Substitutions in a minibinder against Mycoplasma pneumoniae RuvA

The target was RuvA from Mycoplasma pneumoniae, a subunit of the Holliday junction branch migration complex. The site was a set of β-strands and neighboring loops offering both hydrophobic side chains and exposed backbone. All structures and binding effects described here were computed rather than measured, and remain predictions.

Target sequence: MIASIFGKITFVGKRKIIVEANCISYWFNVKENHSFEKNLEKPRQVFCQIIKRMVTNQILEEGFAFNTLEEKEWFSKFIELNGIGSKTALNLLNNNLEEMRDYIKNSNYHALTKLTGSNSKVARALLALELYDRDDGGKRIKPNTAMANDYDEMFDTLKSLGYKPQDIQNALSKIEIKPNFDVSEVIAEVIKLMSFQNNEVTNKTA

Starting 64-residue binder: MEEYILTYDQYIRLAEKFDDSGKVIGPFQAQTNPDGTGIVPVNPDFDESQKLMREDILEILKSN

Folding the sequences together gives this model.
Amino acid sequence: MIASIFGKITFVGKRKIIVEANCISYWFNVKENHSFEKNLEKPRQVFCQIIKRMVTNQILEEGFAFNTLEEKEWFSKFIELNGIGSKTALNLLNNNLEEMRDYIKNSNYHALTKLTGSNSKVARALLALELYDRDDGGKRIKPNTAMANDYDEMFDTLKSLGYKPQDIQNALSKIEIKPNFDVSEVIAEVIKLMSFQNNEVTNKTA
Amino acid sequence: MEEYILTYDQYIRLAEKFDDSGKVIGPFQAQTNPDGTGIVPVNPDFDESQKLMREDILEILKSN
């Protein structure tokens, strides 16, 4: 995989840049808070990630560029999570990454749902993210995979009962759930909360 | 797979259009020739975003 490209930045937009090297122009998607500058004269190193998408038996490549290697590493970890695509991953890079690290370390689901580019689904995926503690010699921060799996189970159960995904996500974002929660009890609380909301929503959609 | 030859000005206009869209869209690679032209590949059979990209290229070519 290409880790970076050394080339001239020939176009700079809000969400896209073009890097030219050896008669090839590379089109990269970038986060909106990027700091790239156009320079037609002097090439520079541009950290990047290429993602291959497959439809049927065809392959399409999509390029992404980053101001720092750290942003590239975060992006690579985001896109490996179930339910996080490249656009969502770019949006997540617009957050304060140290704050995000702290939220993940502390399993702070509520704060994760409030991040730019996030929602209840994205927050559940972020709980499963594998991190390393910078202040403790790179010690591994254990992902809360059990909590993420329990959220997926709750979501699937509620969908099978006929609740709409939007209503489920809204209800889950309003409940403070502890890391050692009982799945059945939380499902019952979510159904109770959605009963109040569904009465309001049903009256409006009828 | 289709390839379209764009002048430098047309190439930049395409980049601006895709930047304004806010979507993850556009070619990953394009060949730039010494005469300033760019060769832009598009696969309209891949998905809807590639079909829309072809339509945008054709519109730019019609307007010079």

In the starting model, the binder's first helix lay against target F11, I18 and W27, with binder D19 at the target's G13–K16 turn. Binder residues 28–32 hydrogen-bonded along the backbone of target C23–W27, and a later loop carrying F46 rested on target R53–L60.

The mutant D19Q/F28Y/N43S/F46L was predicted to be a large setback from the start. The original residues had contacted the target turn (D19), the patch around target Y26 and I50 (F28), and the region around target Q58 (N43 and F46). The mutant could not be placed reliably on the target, and the loss could not be assigned to one substitution.

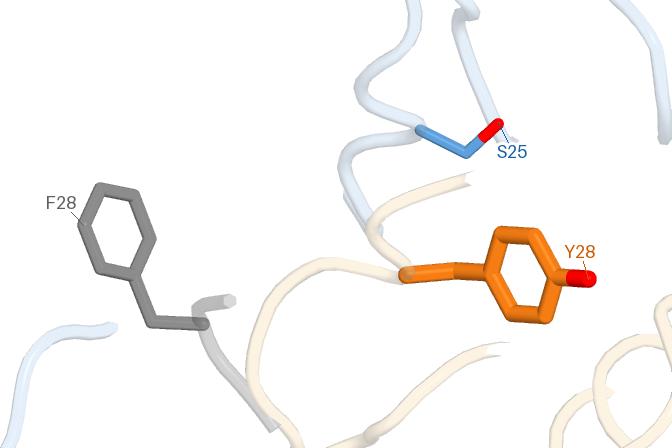
F28Y near target S25, with the old binder laid onto the new pose, the old side chain in gray, the new one in orange and the target in blue. Dashes in these pictures mark polar contacts in a single prediction; the text follows the consensus of the predictions, so the two can differ.

The F46I variant was predicted to bind about as well as the start and was not kept. In this loop, isoleucine gave up the ring's contacts with target R53, M54 and I59, but retained V55, Q58 and L60 and added N57. A smaller, branched hydrophobic side chain appeared sufficient.

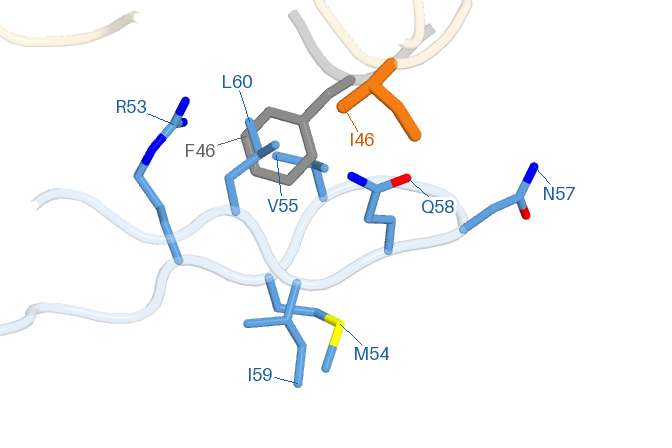
F46I beside target R53, V55, N57, Q58 and L60.

Versus the start, still the best design so far, F46Y had weaker predicted binding. Tyrosine touched only target Q58 and L60, and the salt bridge from binder D47 to target R53 disappeared. The added hydroxyl may have kept the ring from settling against target V55.

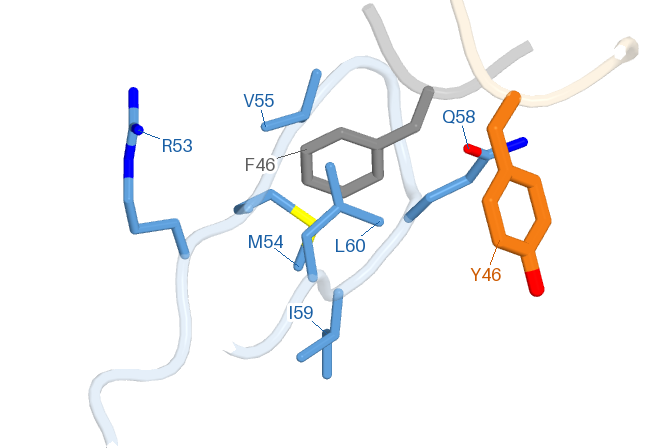
F46Y beside target R53, V55, Q58 and L60.

The binder bearing D19Q was expected to hold the target far more weakly than the start. Aspartate, near the end of the first helix, had hydrogen-bonded to the backbone of target K14, R15 and K16, whereas glutamine gave no dependable model of the complex. A short carboxylate suits a turn lined with backbone NH groups, and the longer, neutral amide probably could not reproduce that fit.

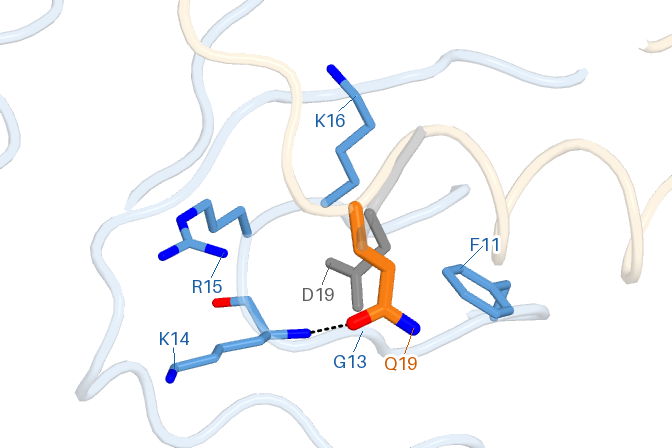
D19Q with target F11, G13, K14, R15 and K16.

For F46L, the prediction was a setback relative to the start. Leucine contacted only target Q58, and binder D47 again lost its salt bridge. Leucine and tyrosine both forfeited this bridge and the contact with target V55, while isoleucine kept them, suggesting that shape mattered more than hydrophobicity alone.

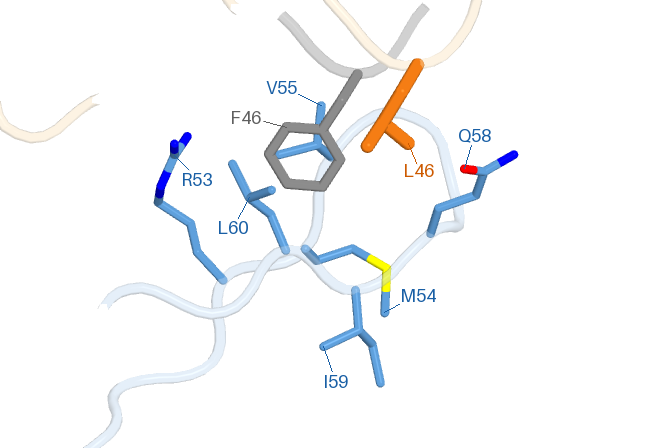
F46L beside target R53, V55, Q58 and L60.

The A15I/V24I/F28M/T32K variant was computed to bind far worse than the start. In the helix, I15 additionally reached target K16 and I18, and in the loop binder I24 added target E62. M28 traded target F28 and G63 for E62 and a backbone bond to E61, while K32 replaced a hydrogen bond to target E20 with a salt bridge. Hydrogen bonds from binder Y11 to target S25 and from binder I25 to target K16 were lost. Extra bulk at position 15 may have shifted the helix, but no substitution was isolated.

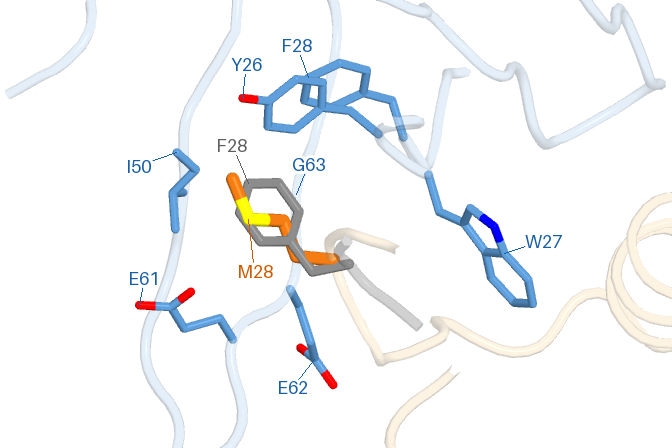
F28M among target Y26, W27, F28, I50 and E61–G63.

Compared with the start, F28Q/T32K/G38Y/F46I had better predicted binding and became the best design so far. Q28 left the patch around target Y26 and I50 but kept its backbone bond to target W27. K32, in the second strand, formed a salt bridge with target E20. Y38, in the third, lay against target S25, where glycine had made no steady contact, and I46 touched target V55 and L60. The charge pair and the new aromatic surface were plausible contributors, although only F46I had been tested alone, with a neutral result.

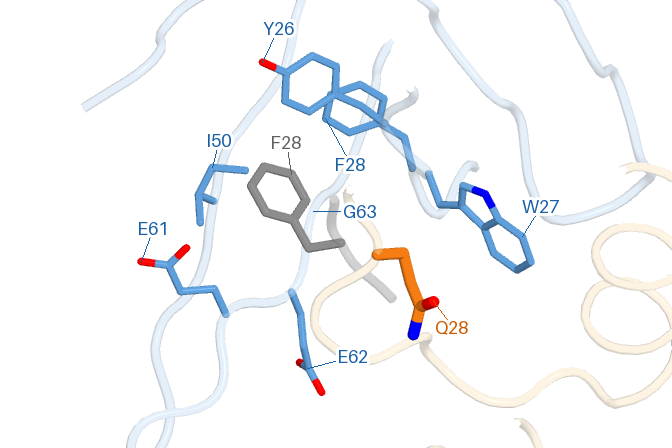
F28Q among target Y26, W27, F28, I50 and E61–G63.

With I25N added, the binder was predicted to hold the target about as well as the best design so far, which was retained. Asparagine lost the packing against target K16 and W27 but preserved the backbone hydrogen bond to target N29. This loop position seemed not to require a hydrophobic side chain.

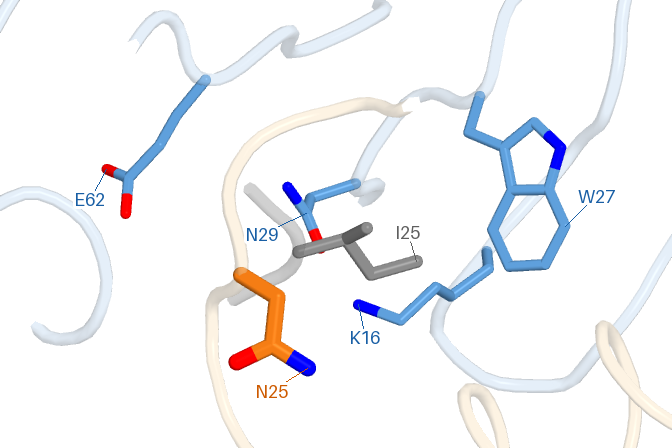
I25N with target K16, W27, N29 and E62.

Q29N amounted to a neutral change in predicted binding and was not carried forward. The shorter amide, in the second strand, still lay against target Y26 and added a hydrogen bond to the backbone of target W27. Losses elsewhere, including the contact between binder L14 and target W27, may have offset it.

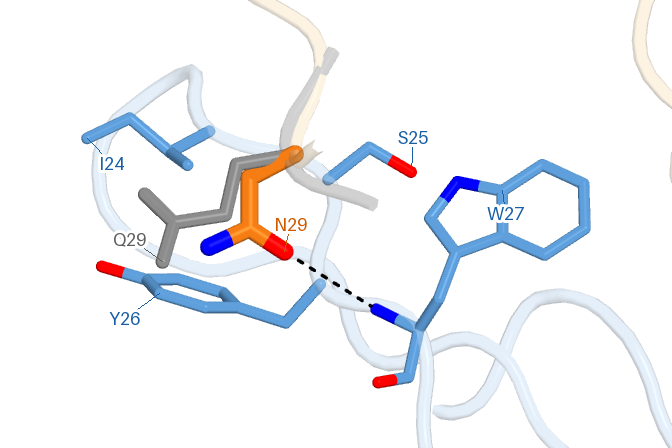
Q29N alongside target I24, S25, Y26 and W27.

The I25P variant was computed to bind about as well as the best design so far, and was set aside. Proline, which has no backbone NH, touched target E62 in place of K16, W27 and N29. As with asparagine, neighboring contacts rearranged, consistent with an adaptable loop.

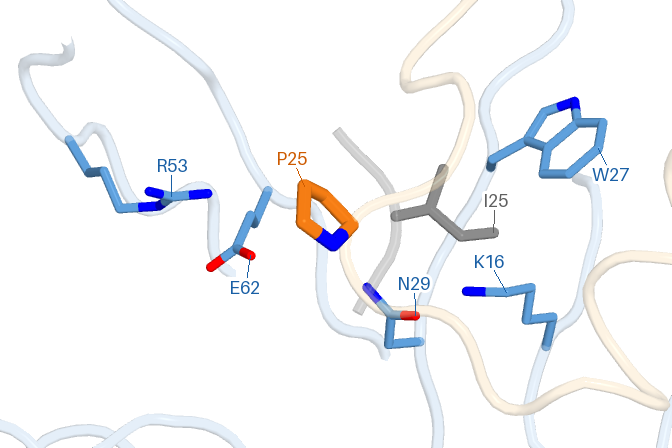
I25P with target K16, W27, N29, R53 and E62.

Against the best design so far, A15M/G26P was predicted to bind worse. Methionine extended beyond target F11 and W27 to K16 and I18, while loop position 26 only grazed the target as either glycine or proline. Binder D19 lost the hydrogen bond from its backbone to target R15, and binder D47 lost its salt bridge. Either crowding beneath the helix or a stiffer loop could have been responsible.

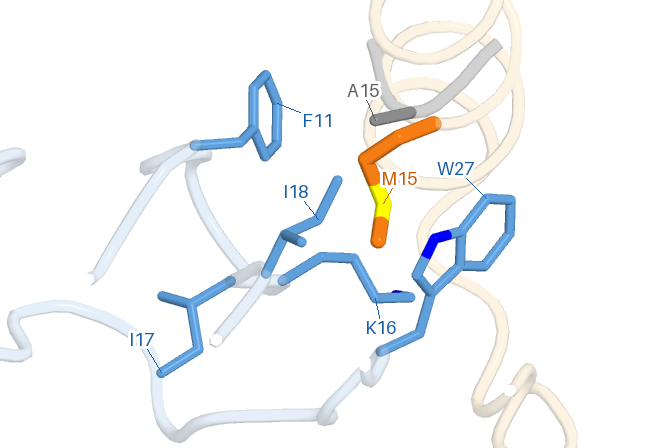
A15M facing target F11, K16, I17, I18 and W27.

The binder carrying D19F/Q28E was expected to attach far more weakly than the best design so far, and its position on the target was uncertain. Phenylalanine could not supply the aspartate's hydrogen bonds to the target turn, a likely cause given the D19Q result. Any effect of adding a negative charge at position 28, beside target W27, could not be separated.

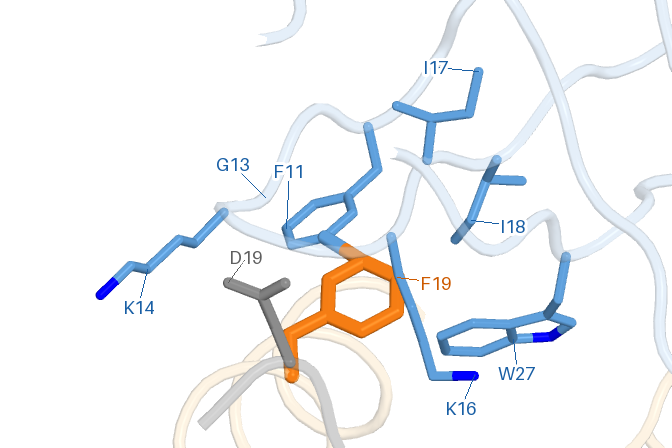
D19F with target F11, G13, K14, K16, I18 and W27.

For D20E, the predicted outcome was an improvement, and this mutant became the best design so far. Both aspartate and glutamate at this first-helix position made only marginal contact with target R15. A longer acidic side chain might interact more favorably with that arginine, but the contacts did not explain the gain.

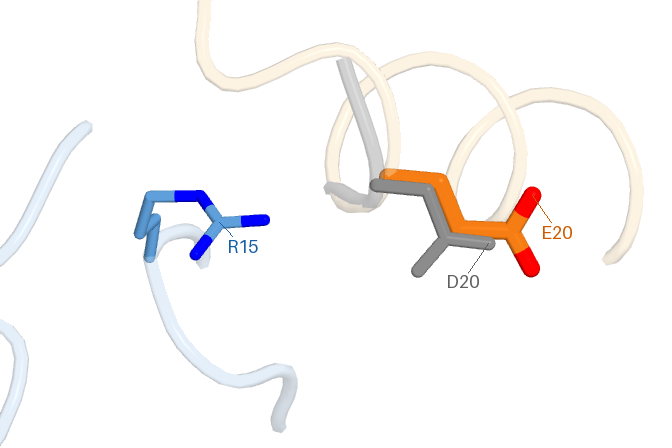
D20E near target R15.

The E16R/F18A variant was predicted to bind better than the best design so far and replaced it. Both helix positions kept their partners, R16 against target F11 and A18 against target K16 and W27. In the following loop, the backbones of binder V24 and I25 took over from K23 in hydrogen-bonding to target K16. Removing the ring may have let this loop settle differently, although neither substitution was tested alone.

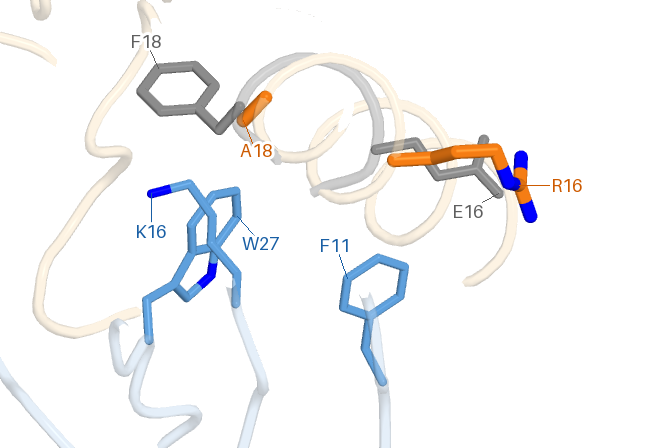
E16R/F18A with target F11, K16 and W27.

Relative to that design, D19Y/P27M had far weaker predicted binding, and no trustworthy arrangement of the complex emerged. D19 had held the target turn, and P27 in the loop had rested on target W27. The result matched the other replacements of D19, pointing to the missing carboxylate without excluding a cost from P27M.

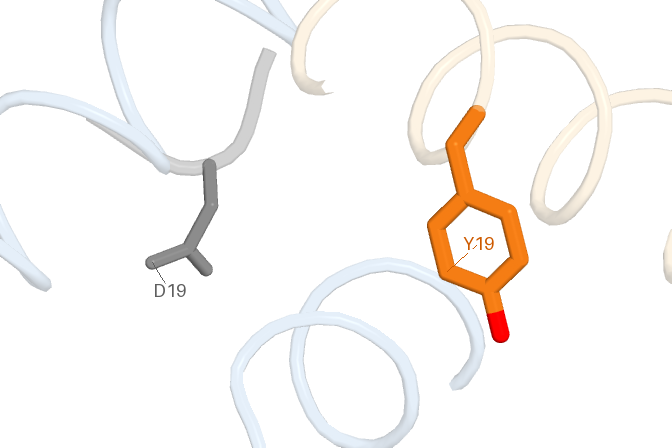
D19Y, with the old binder laid onto the new pose and no target residue close enough to be drawn.

The binder bearing A15M/Q29K was modelled as binding less well than the best design so far. K29 kept the glutamine's contacts with target I24 and Y26, while M15 again reached target K16 and I18, and binder I25 lost its backbone bond to target K16. Every mutant that enlarged A15 had fared worse, suggesting limited room there, though each also carried other substitutions.

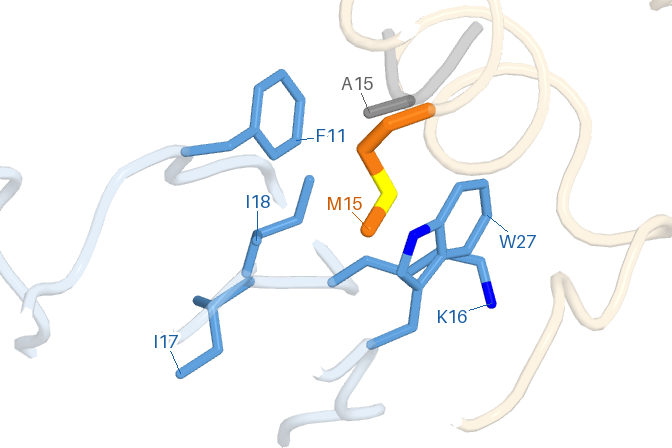
A15M beside target F11, K16, I17, I18 and W27.

Taken together, Y11F/R16E/Q28M/Q29K was a neutral change in predicted binding and was not kept. Binder F11 retained the packing against target I18, S25 and W27 without the tyrosine's hydrogen bonds, and positions 16 and 29 kept their partners. M28 reached further, to target F28, I50 and G63. Its hydrophobic contacts may have balanced the lost bonds, or each substitution may have mattered little.

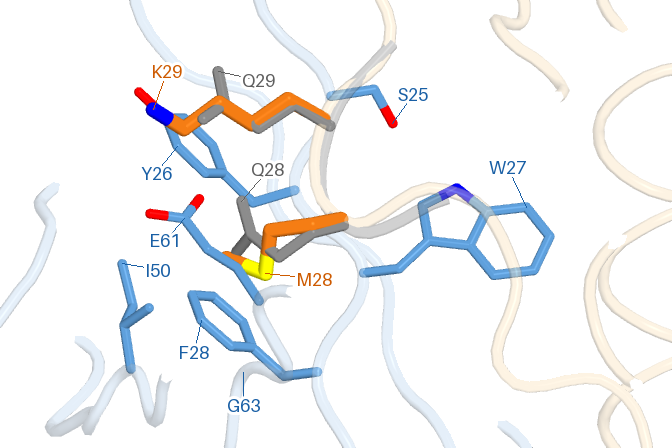
Q28M/Q29K among target S25, Y26, W27, F28, I50, E61 and G63.

The best design overall was E16R/F18A/D20E/F28Q/T32K/G38Y/F46I. It was predicted to bind far better than the start, and its interface was modelled with confidence.

Final sequence: MEEYILTYDQYIRLARKADESGKVIGPQQAQKNPDGTYIVPVNPDIDESQKLMREDILEILKSN

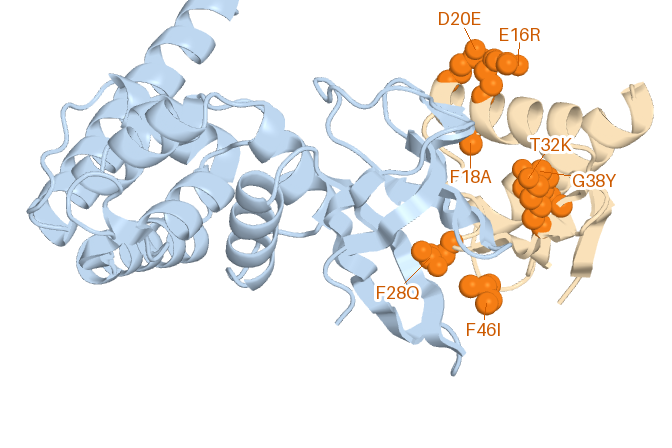
The final complex, with the target in pale blue, the binder in pale orange and the side chains that differ from the start as orange spheres.

The predictions most clearly favored aspartate at binder position 19, bonded to the backbone of target K14–K16; every mutant with glutamine, phenylalanine or tyrosine there fared far worse. On the helix face meeting target F11, I18 and W27, the favored designs kept an aromatic residue at 11 and alanine at 15. Glutamate at 20 helped on its own, and R16 with A18 helped as a pair. Binder residues 28–32 paired with the target backbone, and K32 opposite target E20 and Y38 over target S25 were favored as part of a group with Q28 and I46. Positions 25 and 29 tolerated the single substitutions tried, while position 46 called for phenylalanine or isoleucine reaching target V55, with binder D47 paired to target R53. The predictions argued against replacing D19, against leucine or tyrosine at 46 and, less certainly, against added bulk at 15.